Q: The target is a HicB-like antitoxin of toxin-antitoxin system domain-containing protein from Lactobacillales; the sequence here may be only one domain of it. How does the starting antibody sit on it?
Target: MLFYLAVFTQGERYITVTFPDIPSAITQGKTQEEALEMAQEVLGFALEDYEKYPKASDIVELQKQHPESTIAVIGIDMAAYNRRYHSKKAPNPFD
Starting design, heavy then light variable domain: VH: EVQLVESGGGLVQPGGSLRLSCAASGYISPLDSMNWVRQAPGKGLEWVGDIRGNGRSTNYNQNFKDRFTISRDKSKNTAYLQMNSLRAEDTAVYYCARMPNFLLKPRGIDYWGQGTLVTVSS VL: DIQMTQSPSSLSASVGDRVTITCRASESLSDNGFNYLNWFQQKPGKAPKLLIYSASNLESGVPSRFSGSGSGTDFTLTISSLQPEDFATYYCHQYIEPPWAFGQGTKVEIK

A: It straddles a helix and a strand of the target. Residues are counted straight along each chain, without an antibody numbering scheme; H: and L: mark the binder's heavy and light chains, and residues without a prefix belong to the target. On the helix side, H:Y27 and H:L103 rest against F45, H:L31 meets M38 and E41, and H:R52 and H:R56 form salt bridges with E34 and E37. On the strand side, H:F102 covers I26, T27 and Q28, and the backbone of H:L104 bonds to that of S24. The light chain holds the neighboring loop: L:E27 and L:E97 pair with R13, L:D31 reaches the backbone of E12, R13 and Y14, and L:N32 bonds to T9 and T16. All of this is modelled, and every effect on binding discussed here is a computed interface score, not a laboratory result.

Q: The starting design is the first baseline. One variant pairs H:I28G with H:F102V. H:I28 only grazes P93, while H:F102 lies across I26, T27 and Q28. Up, down, or flat: predicted binding after both substitutions?

A: Down. The model finds no trustworthy placement for this variant, so there are no new contacts to read. Valine is smaller than phenylalanine and has no aromatic ring, which may leave the strand poorly covered, but the two changes came together and can't be separated. The baseline stays.

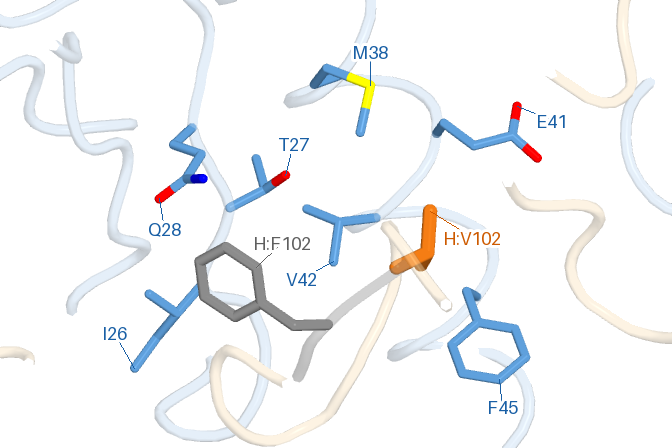
H:F102V laid onto the earlier design's pose, old side chain gray and new one orange, with target residues including I26, T27, Q28 and F45 in blue. Throughout, dashed lines are the polar contacts of just the one model drawn; a bond that most other predictions lack is treated as absent in the text.

Q: Next is H:K105P, farther along the same heavy-chain loop. H:K105 has no lasting contact with the target. Does H:K105P weaken predicted binding?

A: No, it is predicted to strengthen it, and it becomes the new baseline. H:P105 doesn't touch the target either. The changes are nearby: H:F102 now bonds through its backbone to T27 and reaches F45, and the backbone of H:L104 pairs with that of I26. Some light-chain contacts from L:N32 to T9 and T16 drop out. Proline is stiffer than lysine, so it may help hold the loop in a useful shape.

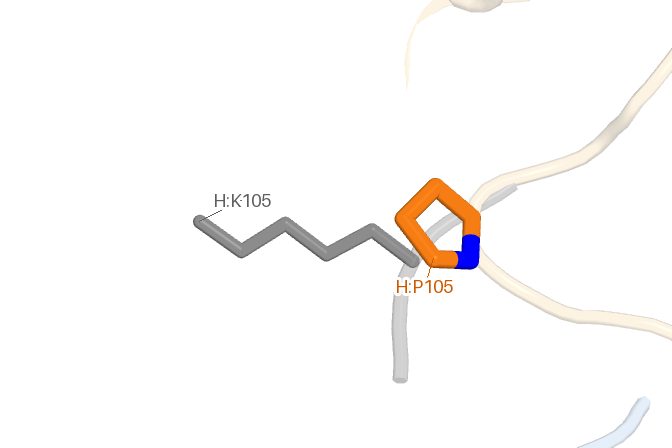
H:K105P, with no target residue close enough to be drawn.

Q: On that baseline, take H:L103P together with L:E97D. H:L103 rests against F45, and L:E97 has a salt bridge with R13. Does the pair undermine what the baseline already does well against the target?

A: Yes, the prediction is that it undermines it, so the pair is dropped. H:P103 makes only slight contact with I26, and the backbone bond from H:F102 to T27 disappears. L:D97, meanwhile, pairs with both R13 and K30. The loss of leucine's greasy reach toward F45 is a plausible cause, though this variant alone can't say which substitution matters.

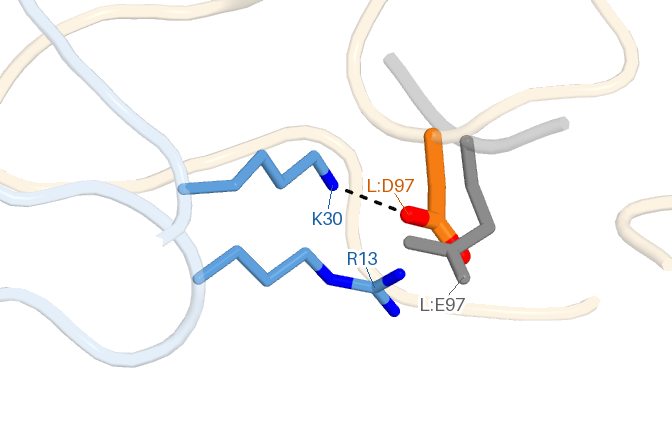
L:E97D beside target residues R13 and K30.

Q: Then test H:L103P by itself, with L:E97 kept. Again, H:L103 starts out against F45. Does the binder bind the target better with H:L103P, by prediction?

A: No, worse. The baseline keeps its leucine. H:P103 again just brushes I26, and the variant also loses hydrogen bonds from H:Y27 to Y81, from H:S29 to E41, and from the backbone of H:F102 to T27. Proline offers a smaller greasy surface than leucine, which probably costs contact at F45. This substitution is enough on its own to produce a predicted loss.

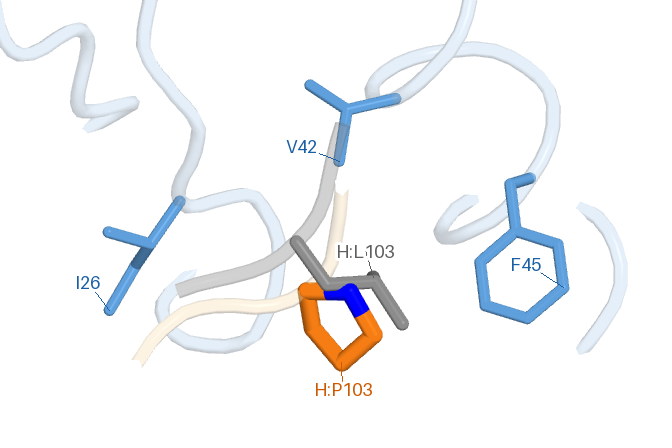
H:L103P near target residues I26, V42 and F45.

Q: And L:E97D alone, where the glutamate's salt bridge to R13 is at stake? Does it render the binder less effective at binding the target, as predicted?

A: No; about equally effective. The baseline is unchanged. L:D97 keeps the bridge to R13 and adds one to K30, yet the extra pairing brings no predicted gain. Both residues carry a negative charge, which is likely what R13 needs here.

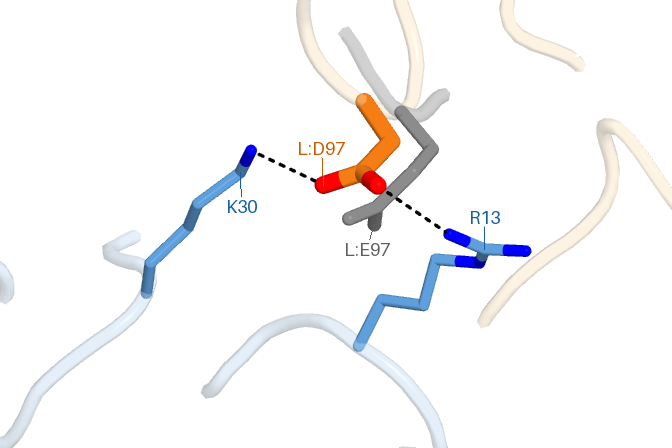
L:E97D, with target residues R13 and K30.

Q: H:P100L lies near the start of the third heavy-chain loop, where H:P100 has no steady contact. Up, down, or flat: predicted binding after H:P100L?

A: Up, and H:P100L joins H:K105P in the baseline. H:L100 still doesn't touch the target. Around it, H:Y27 gains contact with K88, H:P30 with E41 and H:L31 with V42, while H:L31 and H:N101 let go of M38 and H:S29 loses its bond to E41. Leucine is less rigid than proline, so the loop may settle differently, but this trade of contacts doesn't clearly explain the gain.

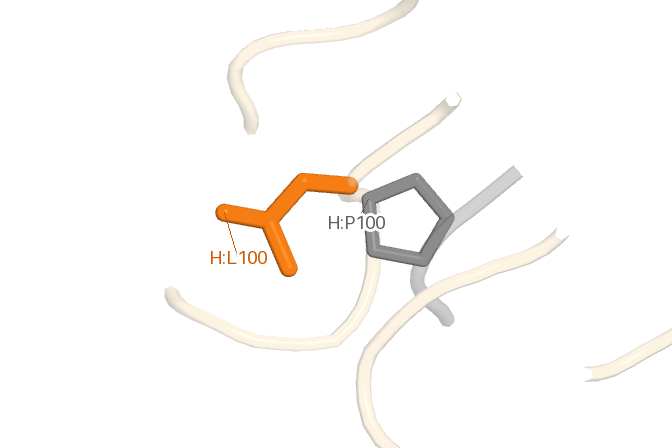
H:P100L, with no target residue near enough to be drawn.

Q: Now L:D31K in the first light-chain loop. L:D31 sits against G11, E12 and R13, and its side chain bonds to the backbone of E12, R13 and Y14. Does L:D31K weaken predicted binding?

A: Yes, by a large margin, so the aspartate stays. The variant has no reliable modelled pose, and no replacement contacts can be described. Lysine swaps a negative charge for a positive one right beside R13, and repulsion between the two is a likely cause.

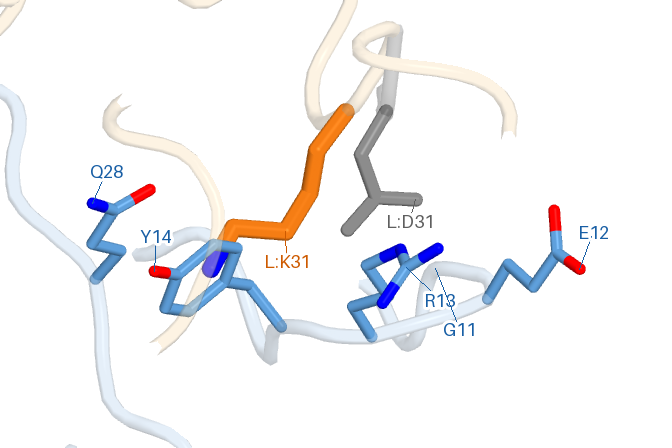
L:D31K laid onto the earlier design's pose, near target residues G11, E12, R13, Y14 and Q28.

Q: Another variant joins H:G26F to L:N32D. H:G26 lightly touches N92 and P93. The side chain of L:N32 bonds to the backbone of T9 and to T16, and also rests against T16. Does the pair undermine what the baseline does well?

A: Yes, badly, according to the prediction. The baseline carries on without either change. Once more the model gives no dependable pose. Aspartate brings a negative charge where asparagine was neutral, and phenylalanine is far bulkier than glycine; either could be to blame, and this variant doesn't tell them apart.

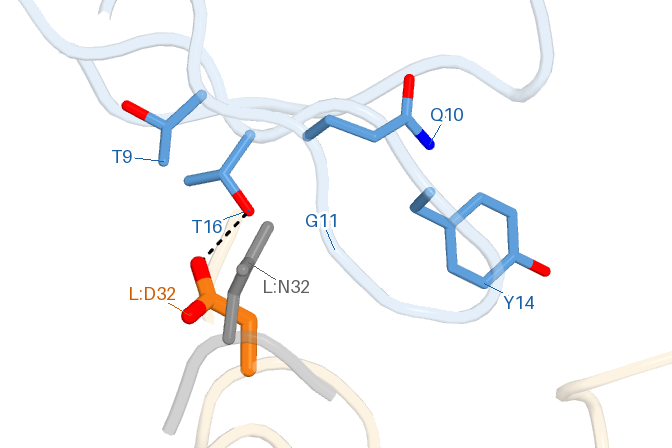
L:N32D among target residues T9, Q10, G11, Y14 and T16.

Q: H:N101S is next. H:N101 holds Q28 through a backbone hydrogen bond. Does the binder bind the target better with H:N101S, by prediction?

A: No, worse, and the asparagine is kept. H:S101 has only faint contact with Q28 and M38. H:Y27 and H:S29 pick up bonds to E41, but H:P30 loses its contact there and H:L31 comes away from V42 and F45. Since the lost bond came from the backbone, the smaller serine may simply let the loop rest differently.

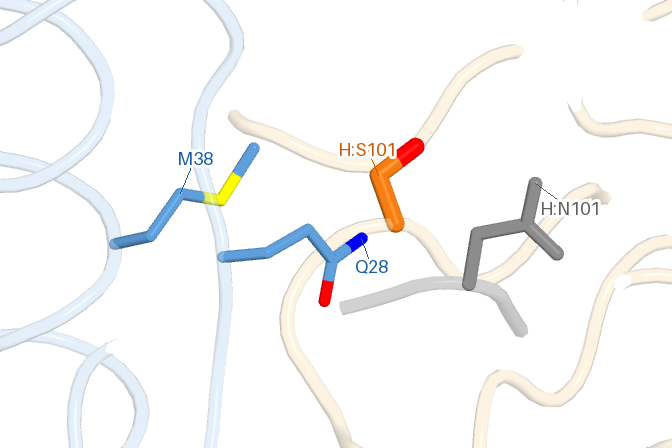
H:N101S beside target residues Q28 and M38.

Q: H:L104I exchanges one greasy residue for another. H:L104 lies over I26, T27 and Q28, and its backbone pairs with that of I26. Does H:L104I render the binder less effective, as predicted?

A: Yes, less effective, so leucine remains. H:I104 keeps every one of those contacts. The only other shift listed is small: the side chain of L:N32 bonds to the backbone of Y14 instead of T9. The two side chains differ in shape, which may matter in a snug spot, but the contacts don't account for the drop.

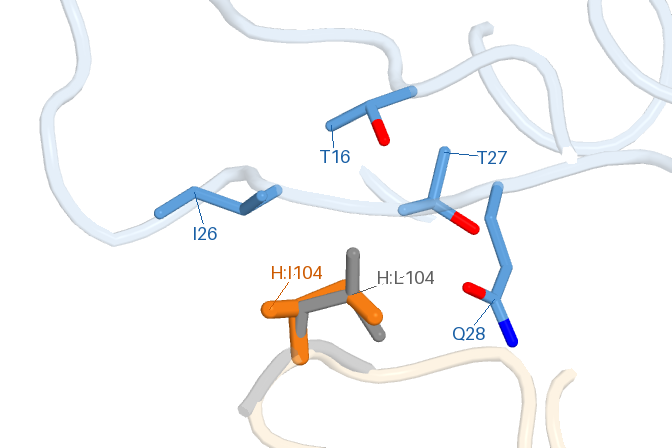
H:L104I against target residues T16, I26, T27 and Q28.

Q: Consider H:D32Y with L:I96V. H:D32 has no steady contact, while L:I96 rests against R13 and bonds through its backbone to Y14. Up, down, or flat: predicted binding after both?

A: Up. Both substitutions enter the baseline, alongside H:P100L and H:K105P. H:Y32 still has no steady contact, and L:V96 repeats what the isoleucine did. One bond is new, from the backbone of L:S28 to R13. That is little to explain the gain, and the credit can't be divided between the two changes.

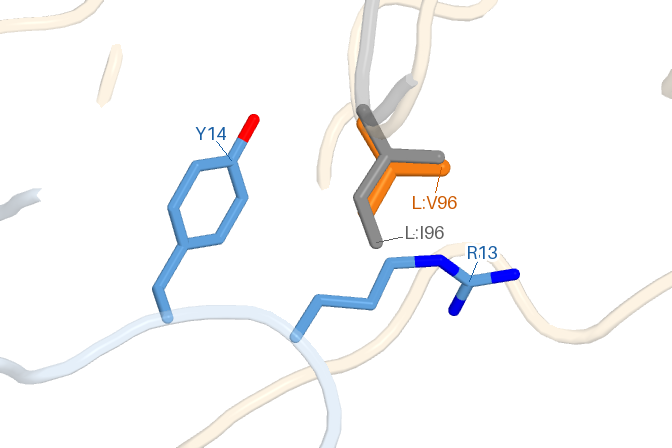
L:I96V near target residues R13 and Y14.

Q: Back to position 104, with H:L104Q. The leucine still covers I26, T27 and Q28 and pairs with the backbone of I26. Does H:L104Q weaken predicted binding?

A: Yes, severely, and the baseline holds. H:Q104 touches I26 and gains a hydrogen bond to Q28, but the backbone pairing is gone and the whole pose shifts. H:Y27 loses Y85, and L:N32 loses both its bond to T9 and its packing against T16. A polar side chain probably suits this greasy spot beside I26 poorly, and one new bond doesn't make up for it.

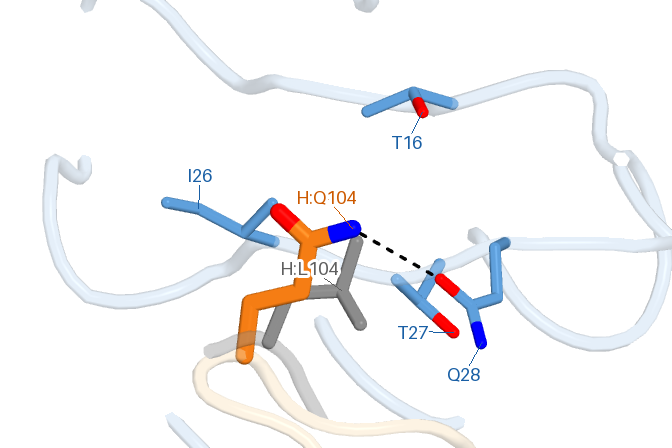
H:L104Q with target residues T16, I26, T27 and Q28.

Q: L:N32T revisits the light-chain asparagine, which bonds to the backbone of T9 and to T16 while resting on T16. Does it undermine what the baseline does well?

A: Yes, heavily, in the prediction, so asparagine stays. L:T32 keeps the hydrogen bond to T16 but loses the one to T9 and the packing, and L:D31 no longer rests against G11. Threonine is smaller and lacks asparagine's amide, so it probably can't serve both T9 and T16.

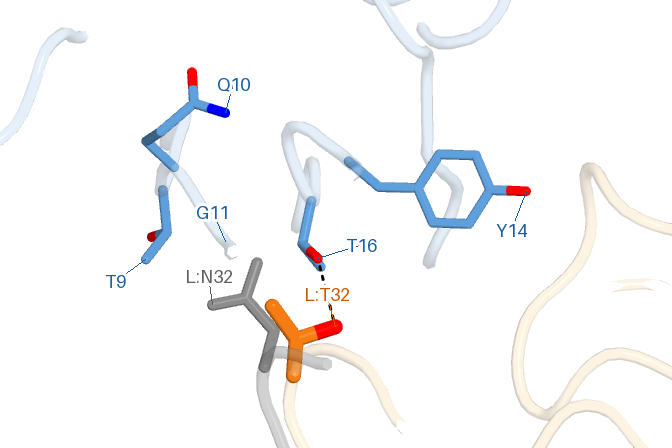
L:N32T among target residues T9, Q10, G11, Y14 and T16.

Q: What about H:P30E? H:P30 leans on E41 and Y85. Does the binder bind the target better with it, by prediction?

A: No, about the same, and the baseline keeps proline. H:E30 still lies against E41 and gains a backbone hydrogen bond to Y85. It also puts two negative charges close together, which may cancel any benefit of the new bond.

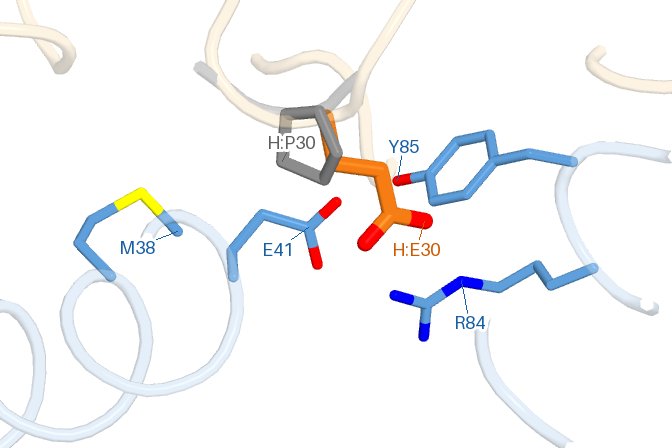
H:P30E near target residues M38, E41, R84 and Y85.

Q: Combine H:P30E with H:L104D. H:P30 leans on E41 and Y85; H:L104 covers I26, T27 and Q28 and pairs with the backbone of I26. Does the pair render the binder less effective, as predicted?

A: Yes, far less effective, and neither change is adopted. No confident placement emerges, so the new contacts are unknown. H:P30E is roughly neutral alone, which points to H:L104D, by itself or in combination. A charged side chain in place of a greasy one beside I26 is a likely reason.

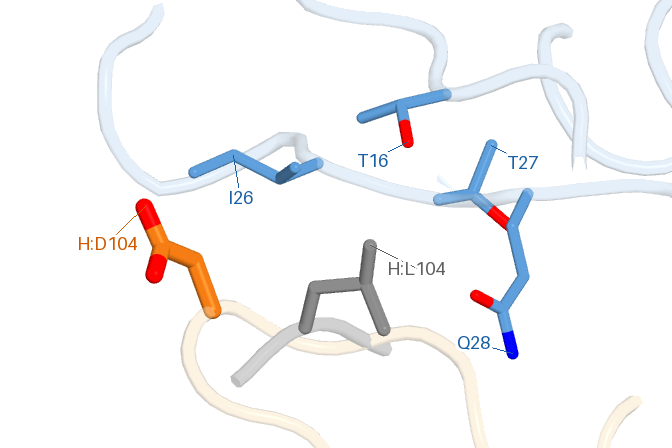
H:L104D laid onto the earlier design's pose, near target residues T16, I26, T27 and Q28.

Q: Which design is best overall, then?

A: The baseline carrying H:D32Y, H:P100L, H:K105P and L:I96V. It is predicted to be far better than the starting design, though its modelled interface earns only moderate confidence.
Best design, heavy then light variable domain: VH: EVQLVESGGGLVQPGGSLRLSCAASGYISPLYSMNWVRQAPGKGLEWVGDIRGNGRSTNYNQNFKDRFTISRDKSKNTAYLQMNSLRAEDTAVYYCARMLNFLLPPRGIDYWGQGTLVTVSS VL: DIQMTQSPSSLSASVGDRVTITCRASESLSDNGFNYLNWFQQKPGKAPKLLIYSASNLESGVPSRFSGSGSGTDFTLTISSLQPEDFATYYCHQYVEPPWAFGQGTKVEIK

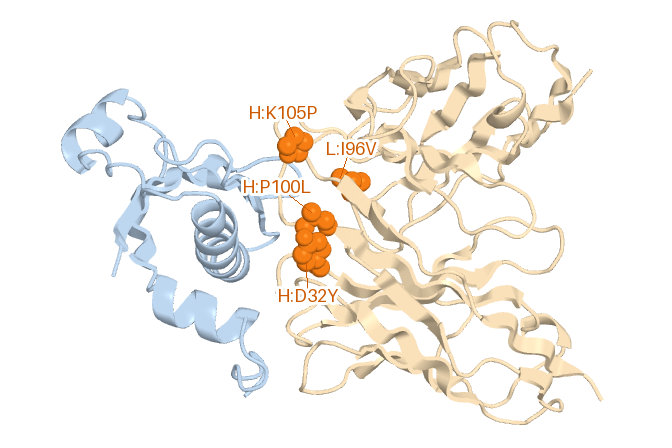
The whole final complex, target pale blue and binder pale orange, with the side chains that differ from the start as orange spheres.

Q: So what does this target want from a binder?

A: The predictions favor a greasy contact on the strand at I26 to Q28, and leucine specifically at H:104: isoleucine costs something, glutamine costs much more, and aspartate fares very badly in a pair. H:L103 should stay greasy and long enough to reach F45, since proline there is predicted to hurt. An aromatic at H:102 looks useful, though its replacement was tested only alongside another change.

Around the loop at R13, they favor negative charge. Either acid serves at L:97, while lysine at L:31 is strongly disfavored. L:32 wants asparagine, which reaches both T9 and T16; threonine does much worse, and aspartate was seen only in a losing pair. H:N101 is also worth keeping. H:R52 and H:R56 suit the acidic helix residues E34 and E37, but no variant tests them.

H:30 is more forgiving. Positions with no direct contact deserve attention too: H:K105P and H:P100L each bring a predicted gain, perhaps by changing how the loop sits. H:D32Y and L:I96V help as a pair, with their separate shares unknown. What to avoid is polar or charged groups at H:104, positive charge beside R13, and the assumption that one extra bond must raise predicted binding.